Antibody Fv design against a glutaredoxin domain-containing protein from Bacillota

Target sequence: MEKLIVFGSDKCPDCPPALEELDRKNISYEFVNITDSIPNLKRFLIIRDSNTKFEKIKNNGSVGIPCFYKDGDVFFNIEEIL

Starting Fv, numbered sequentially along each chain: VH: QVQLQQSGAELVKPGASVKLSCKASGYTFTSSDVYWVKQRPGQGLEWIGEIDFDDGGTNFNEKFKSKATLTVDKSSSTAYMQLSSLTSEDSAVYYCTRRGIFLYWGQGTLVTVSA VL: DIQMTQSPASLSVSVGETVTITCRASENIYFRLAWYQQKQGKSPQLLVYASSKLADGVPSRFSGSGSGTQYSLKINSLQSEDFGSYYCQHYFGGSRTFGGGTKLEIK

Predicted structure:
């Protein structure tokens, strides 16, 4: 259905391992680097600020990346999409 | 091929409760939300709410928050919806769905509330 | 809460004609708009998601469009198997509100 979107940052230590695993499994995705531009950040924030799965993340003071988005669903663990 | 098999039709009295089930097969159930939809005879579709199969977290249409209770059983790949304090307004077909874009639908369960 | 206004409520049209069904959201839903077809006695089926993307197996005579608060489903060269009810739905954020539906009757 919809292509997997990964929201993350080159400043996030968890992001490179996640992308390497997707590449190893030959999974197609779009990477959106949220610290690269305001448009990319806004694209992430639209999802983050409107999705209840981010409530605990925001309460803990975290950004919520890497974030995996596919077919209207949000995931935080790569195992959920493999 | 993902299949959602729902429990059979229910005929119940006003004031009672009923528990509907939705069993998934052909797909791991542990990482995906289950959504529930109501359709009264000859009427449109209403979203009831959702449950996260991983941590049991729920999110409801405010209209149904006091009417519906959602639970999951990971070991049987089954989601449940209990409807309480039934009235004639609760007579409807109830669907379960998977994916945030409602890609997979169960066959529906008819609930009839009759004195 | 985002409200969805769908029109028309019903249509009677002939095979081969072109049909357009519209949905208006009460606020921006950022293309998070799906269309479903429901034939009598059956579960709904996804036709379109993300405003304009066809679900697998859906004929190319169906197309979706729109942005912001205004979205449309178009059926070109209507076929006899296209009759039934059609529903729009937003899936922006944590809610999944449906439009009121359109009953499509073929003459």

All structures and binding outcomes here are computed predictions, and none was measured experimentally.

The first candidate, light Y91D, was predicted to strengthen binding and became the template. The tyrosine had rested on target Gly72, whereas the aspartate only grazed target Ser50. Light Arg32 shifted from target Tyr69 to Ile46 and Ser50, heavy Asn59 reached target Thr52, and light Phe92 loosened from target Ile46. The benefit probably came from this rearrangement.

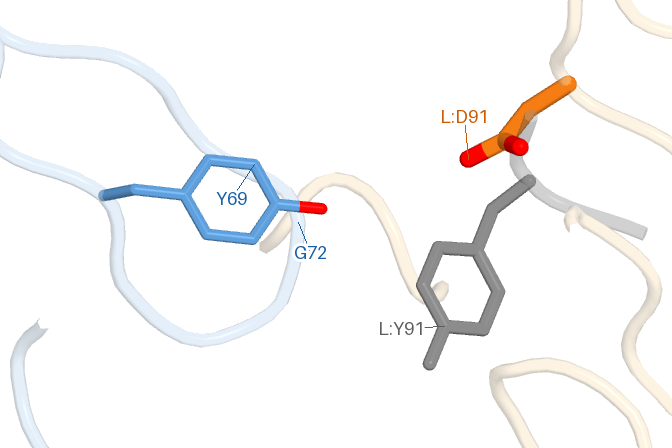
Light Y91D near target Tyr69 and Gly72, with the old side chain gray, the new one orange and target residues blue. Here and below, any dashes link polar atoms that lie close in one sampled model; the text follows the consensus of the predictions, so the two can differ.

Predicted affinity was lower with heavy D33Y and light I29V/D91Y, and no reliable pose emerged. The candidate removed the salt bridge from heavy Asp33 to target Lys53 and undid the previous gain, while light Ile29 had no steady target contact to lose. The mutations' separate effects were unresolved.

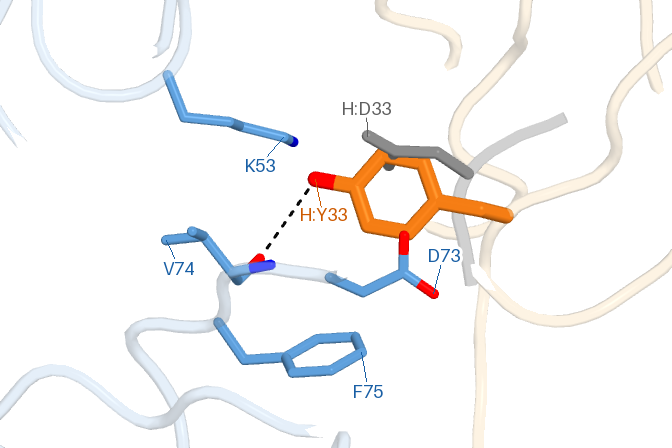
Heavy D33Y near target Lys53, Asp73 and Phe75.

Light Y49R was predicted to weaken binding severely. This framework tyrosine had lain against target Met1 and Glu2. Arginine might seem a good partner for the glutamate, but the model could not place the complex confidently, suggesting that the ring's packing mattered more than an opposite charge.

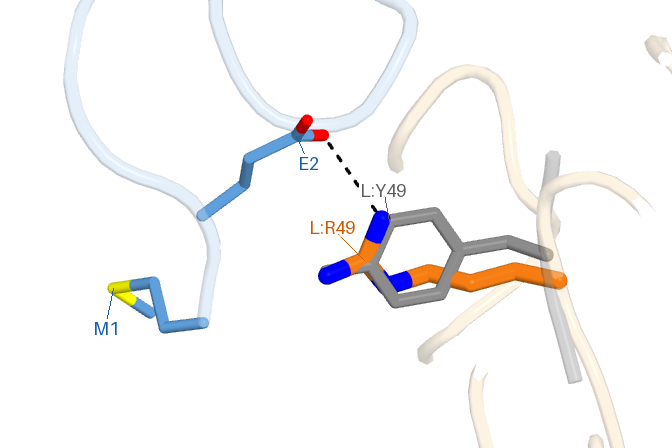
Light Y49R beside target Met1 and Glu2.

Heavy S31Y was predicted to be deleterious and also left the pose uncertain. The serine had fitted against target Phe75 and Glu80, hydrogen bonding to the Glu80 backbone. A tyrosine was probably too bulky for so close an approach.

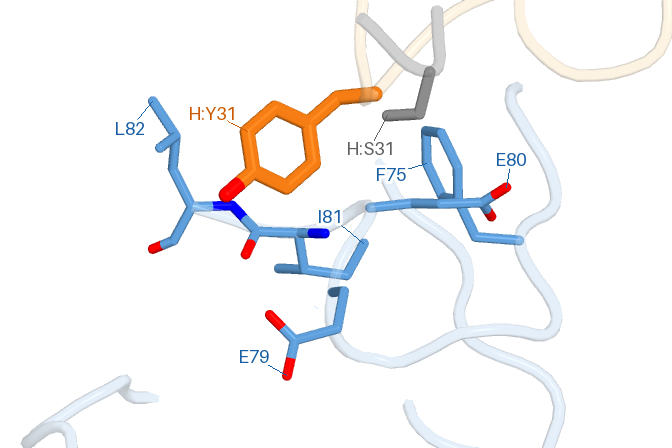
Heavy S31Y laid onto the earlier pose, near target Phe75, Glu80 and Ile81.

Light F92Y raised predicted affinity and was carried forward. Where the phenylalanine had only brushed target Ile46 and Ser50, the tyrosine packed against target Ile46 and Asp49, although light Ala55 lost contact with target Met1. A ring with a polar tip plausibly suited this partly hydrophobic, partly polar stretch of helix.

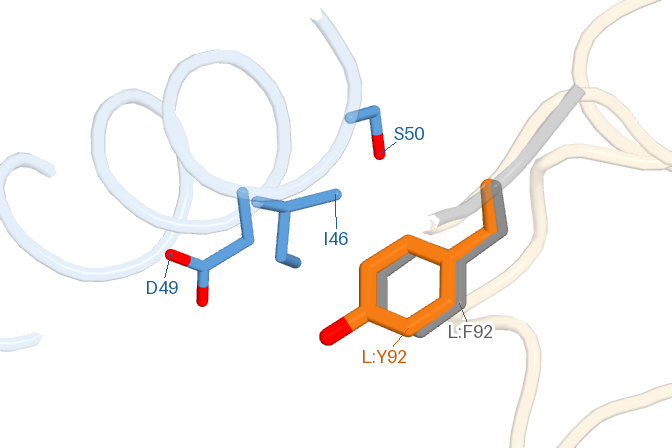
Light F92Y beside target Ile46, Asp49 and Ser50.

Predicted affinity fell sharply with heavy G100K, which gave no dependable pose. The glycine's backbone had hydrogen bonded to target Asp73 and to the backbone of target Asp71. Those acids might attract a lysine, but the close main-chain pairing probably left no room for one.

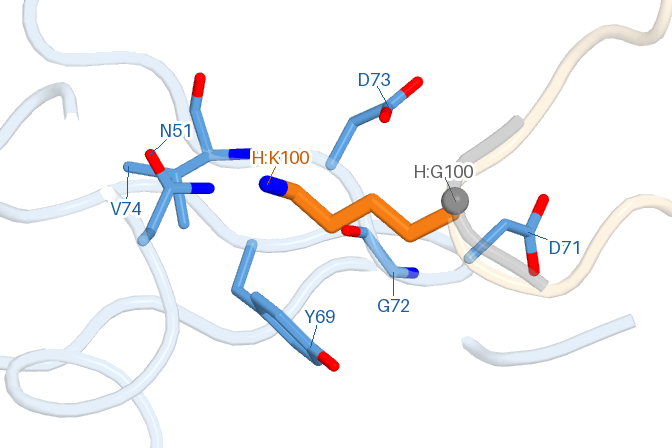
Heavy G100K laid onto the earlier pose, near target Asp71, Gly72 and Asp73.

Light K53H was predicted to weaken binding. The lysine had formed a salt bridge with target Glu2, and the histidine made no steady contact. Being shorter and mostly uncharged, it presumably could not replace that pairing.

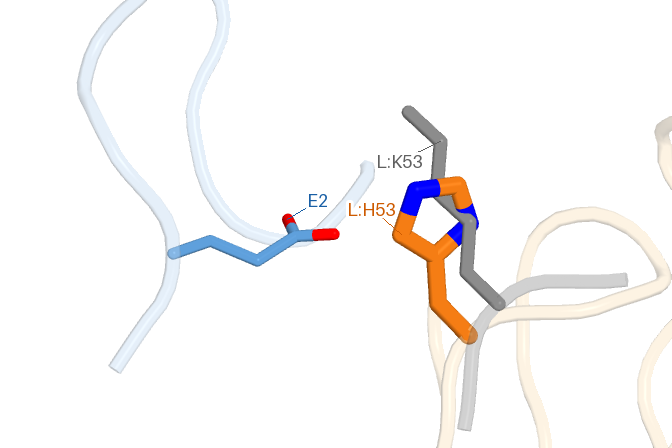
Light K53H near target Glu2.

The combination of heavy D52Y/R99G and light R32M was predicted to be beneficial and became the template. Heavy Tyr52 kept the packing on target Lys53, gained a hydrogen bond to target Thr52 and removed a negative charge near target Glu80, while heavy Asp54 took over the salt bridge to target Lys53. Heavy Gly99 gave up the arginine's salt bridge to target Asp71 but also its likely repulsion from target Lys70, and heavy Leu103 settled against that aspartate.

On the light chain, Met32 kept the packing on target Ile46 and Ser50 without the arginine's hydrogen bond, and light Lys53 lost its bridge to target Glu2. Relief of like-charge crowding may have outweighed the losses, but no single mutation could be credited.

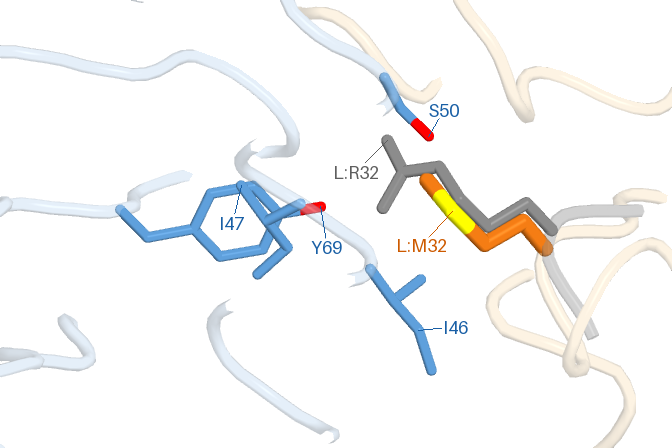
Light R32M near target Ile46, Ser50 and Tyr69.

Light Y30F was predicted to be neutral, and the template kept its tyrosine. Both rings packed on target Ile46, so the hydroxyl appeared to contribute little.

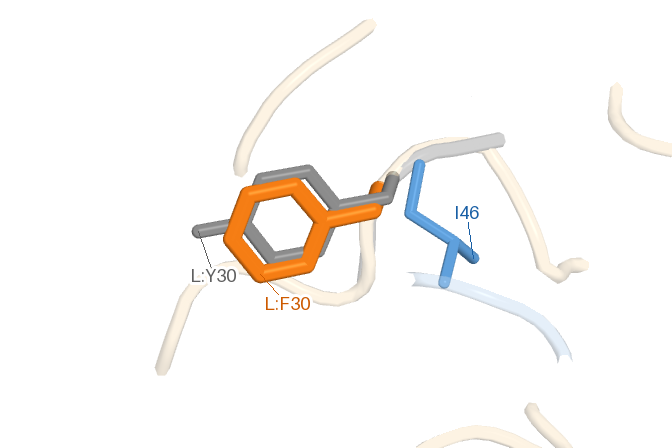
Light Y30F beside target Ile46.

With light Y92H, predicted affinity was lower. The histidine traded packing on target Ile46 for a hydrogen bond to target Ser50. Elsewhere, heavy Asp54 reached target Glu80 and light Tyr49 hydrogen bonded to target Glu2, but contacts with target Met1 were lost. The smaller, more polar ring probably covered the isoleucine less well.

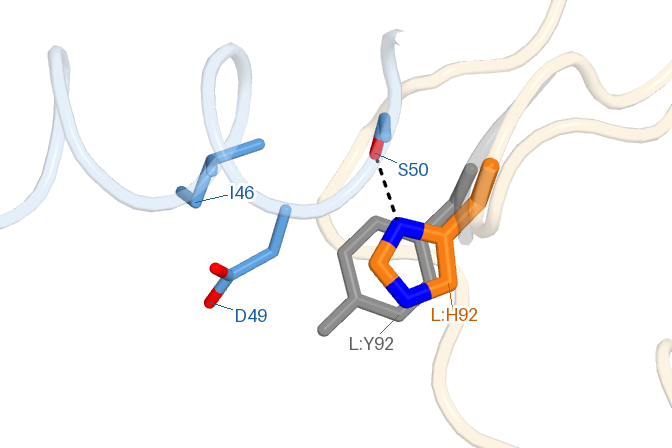
Light Y92H beside target Ile46, Asp49 and Ser50.

Light G93S was predicted to be deleterious. The backbone hydrogen bond to target Ser50 survived, but neighboring light Tyr92 came off target Ile46. Glycine may have permitted the loop shape that held that ring in place.

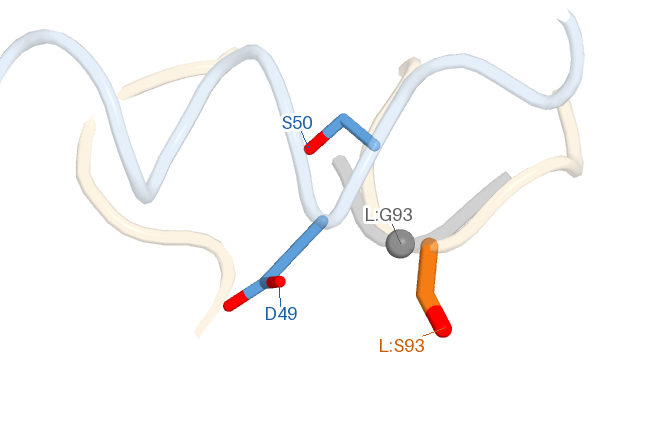
Light G93S near target Asp49 and Ser50.

Heavy F29N/S31T/I101R was predicted to weaken binding greatly. Heavy Phe29 had packed against target Lys70, Phe75 and Ile81, all of which the asparagine abandoned. Heavy Thr31 held on to target Glu80 but lost Phe75. Heavy Arg101 kept the backbone pairing with target Asp71 and added a salt bridge to target Glu2 and a hydrogen bond to Tyr69, while contacts with target Met1 disappeared. Uncovering the hydrophobic patch was a plausible cause, though it was not tested alone.

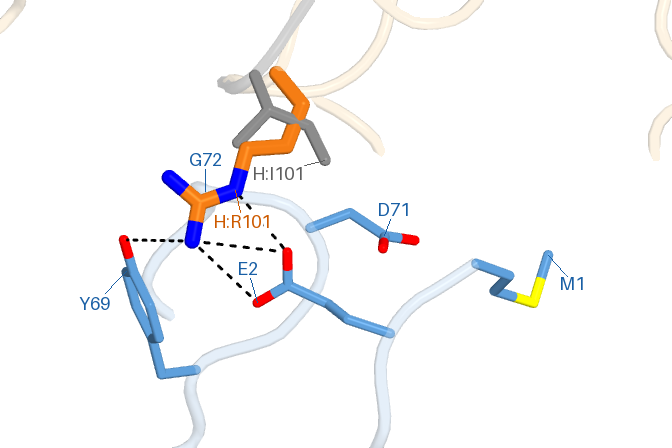
Heavy I101R near target Glu2, Tyr69 and Asp71.

Heavy D54M was predicted to strengthen binding and joined the template. The aspartate's salt bridge to target Lys53 gave way to methionine packing on target Glu80. With heavy Asp33 already paired to that lysine, the bridge may have been dispensable, and an uncharged side chain could lie beside the glutamate without repulsion.

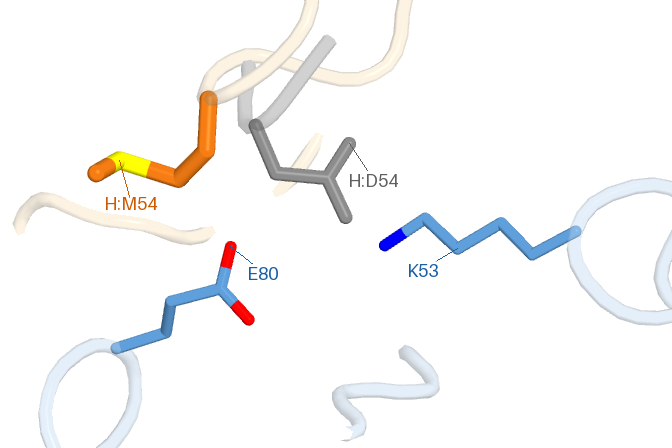
Heavy D54M near target Lys53 and Glu80.

Predicted affinity was far lower for heavy Y52D/M54S with light D91Y. Heavy Asp52 regained its salt bridge to target Lys53, but lost the hydrogen bond to target Thr52 and again put negative charge near Glu80. Heavy Ser54 replaced packing on that glutamate with a hydrogen bond. Light Tyr91 only skimmed target Ser50 and Tyr69, and light Gly93 lost its hydrogen bond to that serine as light Tyr92 moved against it. Several earlier gains were disturbed together, so the cost could not be apportioned.

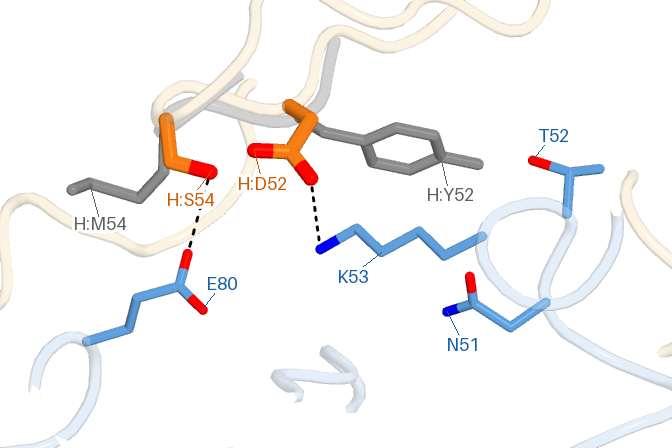
Heavy Y52D/M54S near target Thr52, Lys53 and Glu80.

Heavy L103R left predicted affinity essentially unchanged and was not kept. The leucine had packed on target Asp71, and the arginine packed and formed salt bridges with both target Asp71 and Glu2. The cost of stripping water from the charges may have offset their attraction.

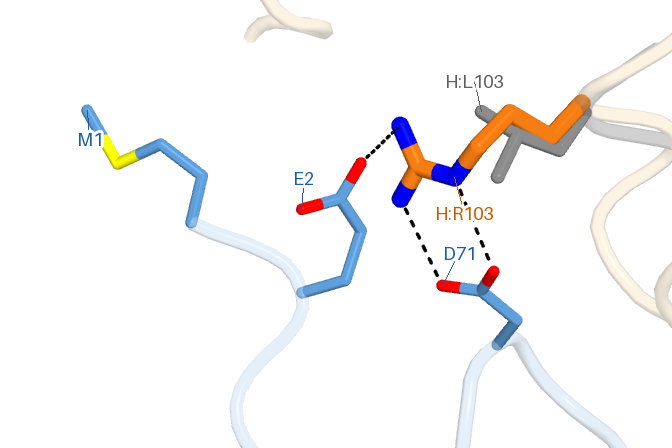
Heavy L103R near target Met1, Glu2 and Asp71.

Heavy D33E was predicted to be strongly deleterious. The glutamate kept the aspartate's contacts, including the salt bridge to target Lys53 and the backbone hydrogen bond to target Asp73. However, heavy Tyr52 moved toward target Phe75 and Glu80, and both it and heavy Asn59 lost target Thr52. The longer side chain may have displaced its neighbors, though the contacts did not fully explain so large a drop.

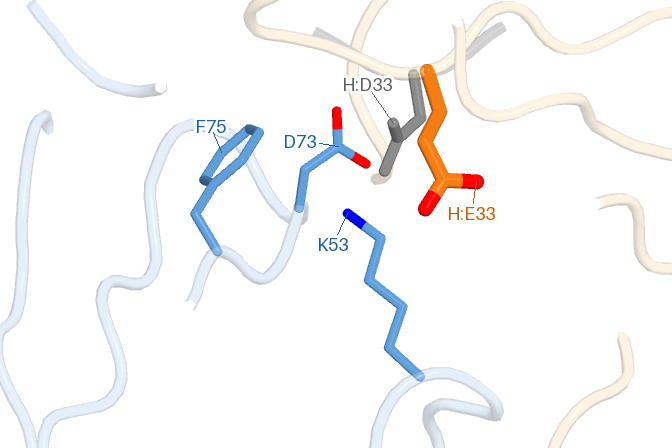
Heavy D33E near target Lys53, Asp73 and Phe75.

Heavy Y27N/F29W/I101K lowered predicted affinity. Heavy Asn27 lost the tyrosine's faint contact with target Asp71. Heavy Trp29 still covered target Lys70, Phe75 and Ile81 and added a hydrogen bond to the Glu80 backbone. Heavy Lys101 kept its backbone pairing with target Asp71 and formed a salt bridge to Glu2, but light Gly94 lost its backbone bond to target Ser50. These contacts did not identify which mutation was responsible.

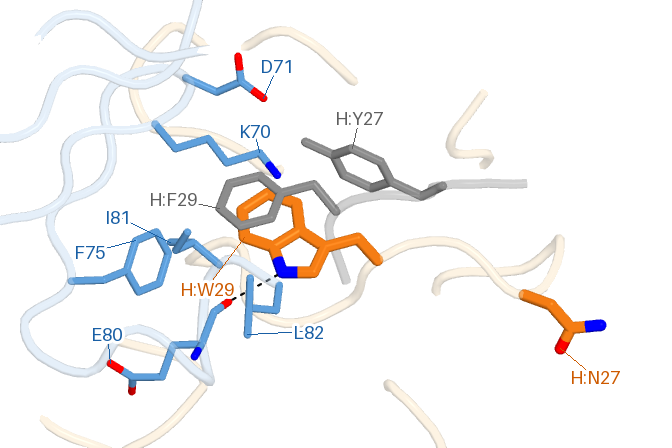
Heavy F29W/Y27N near target Lys70, Asp71, Phe75 and Ile81.

The best design overall carried heavy D52Y/D54M/R99G and light R32M/Y91D/F92Y. Its interface was modelled with confidence, and its predicted affinity was far higher than that of the starting Fv.

Final sequences: VH: QVQLQQSGAELVKPGASVKLSCKASGYTFTSSDVYWVKQRPGQGLEWIGEIYFMDGGTNFNEKFKSKATLTVDKSSSTAYMQLSSLTSEDSAVYYCTRGGIFLYWGQGTLVTVSA VL: DIQMTQSPASLSVSVGETVTITCRASENIYFMLAWYQQKQGKSPQLLVYASSKLADGVPSRFSGSGSGTQYSLKINSLQSEDFGSYYCQHDYGGSRTFGGGTKLEIK

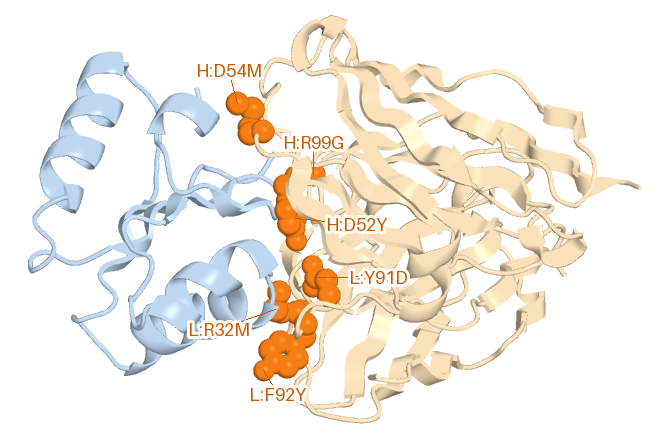
The whole final complex, with the target pale blue, the binder pale orange and side chains that differ from the start as orange spheres.

The predictions favored a binder that combined hydrophobic packing with close backbone hydrogen bonding. Target Ile46 and Ser50 were best served by aromatic rings at light 30 and 92, with tyrosine preferred at 92, alongside light Met32 and the backbones of light Gly93 and Gly94. Aspartate did better than tyrosine at light 91, and light Tyr49 was worth keeping against target Glu2. Around target Asp71 and Asp73, the favored arrangement was backbone bonding from heavy Gly100 and Ile101, supported by a hydrogen bond from heavy Tyr35.

The patch at target Lys70, Phe75 and Ile81 appeared to want an aromatic ring at heavy 29, with a small serine at heavy 31. Target Lys53 was best paired with a short acid at heavy 33, while uncharged heavy Tyr52 and Met54 covered target Thr52 and Glu80.

The predictions argued against enlarging heavy 31, 33 or 100 or light 93, and against crowding acids near target Glu80. Although much of the site was acidic, no candidate that introduced a lysine or arginine improved predicted affinity, even when new salt bridges formed.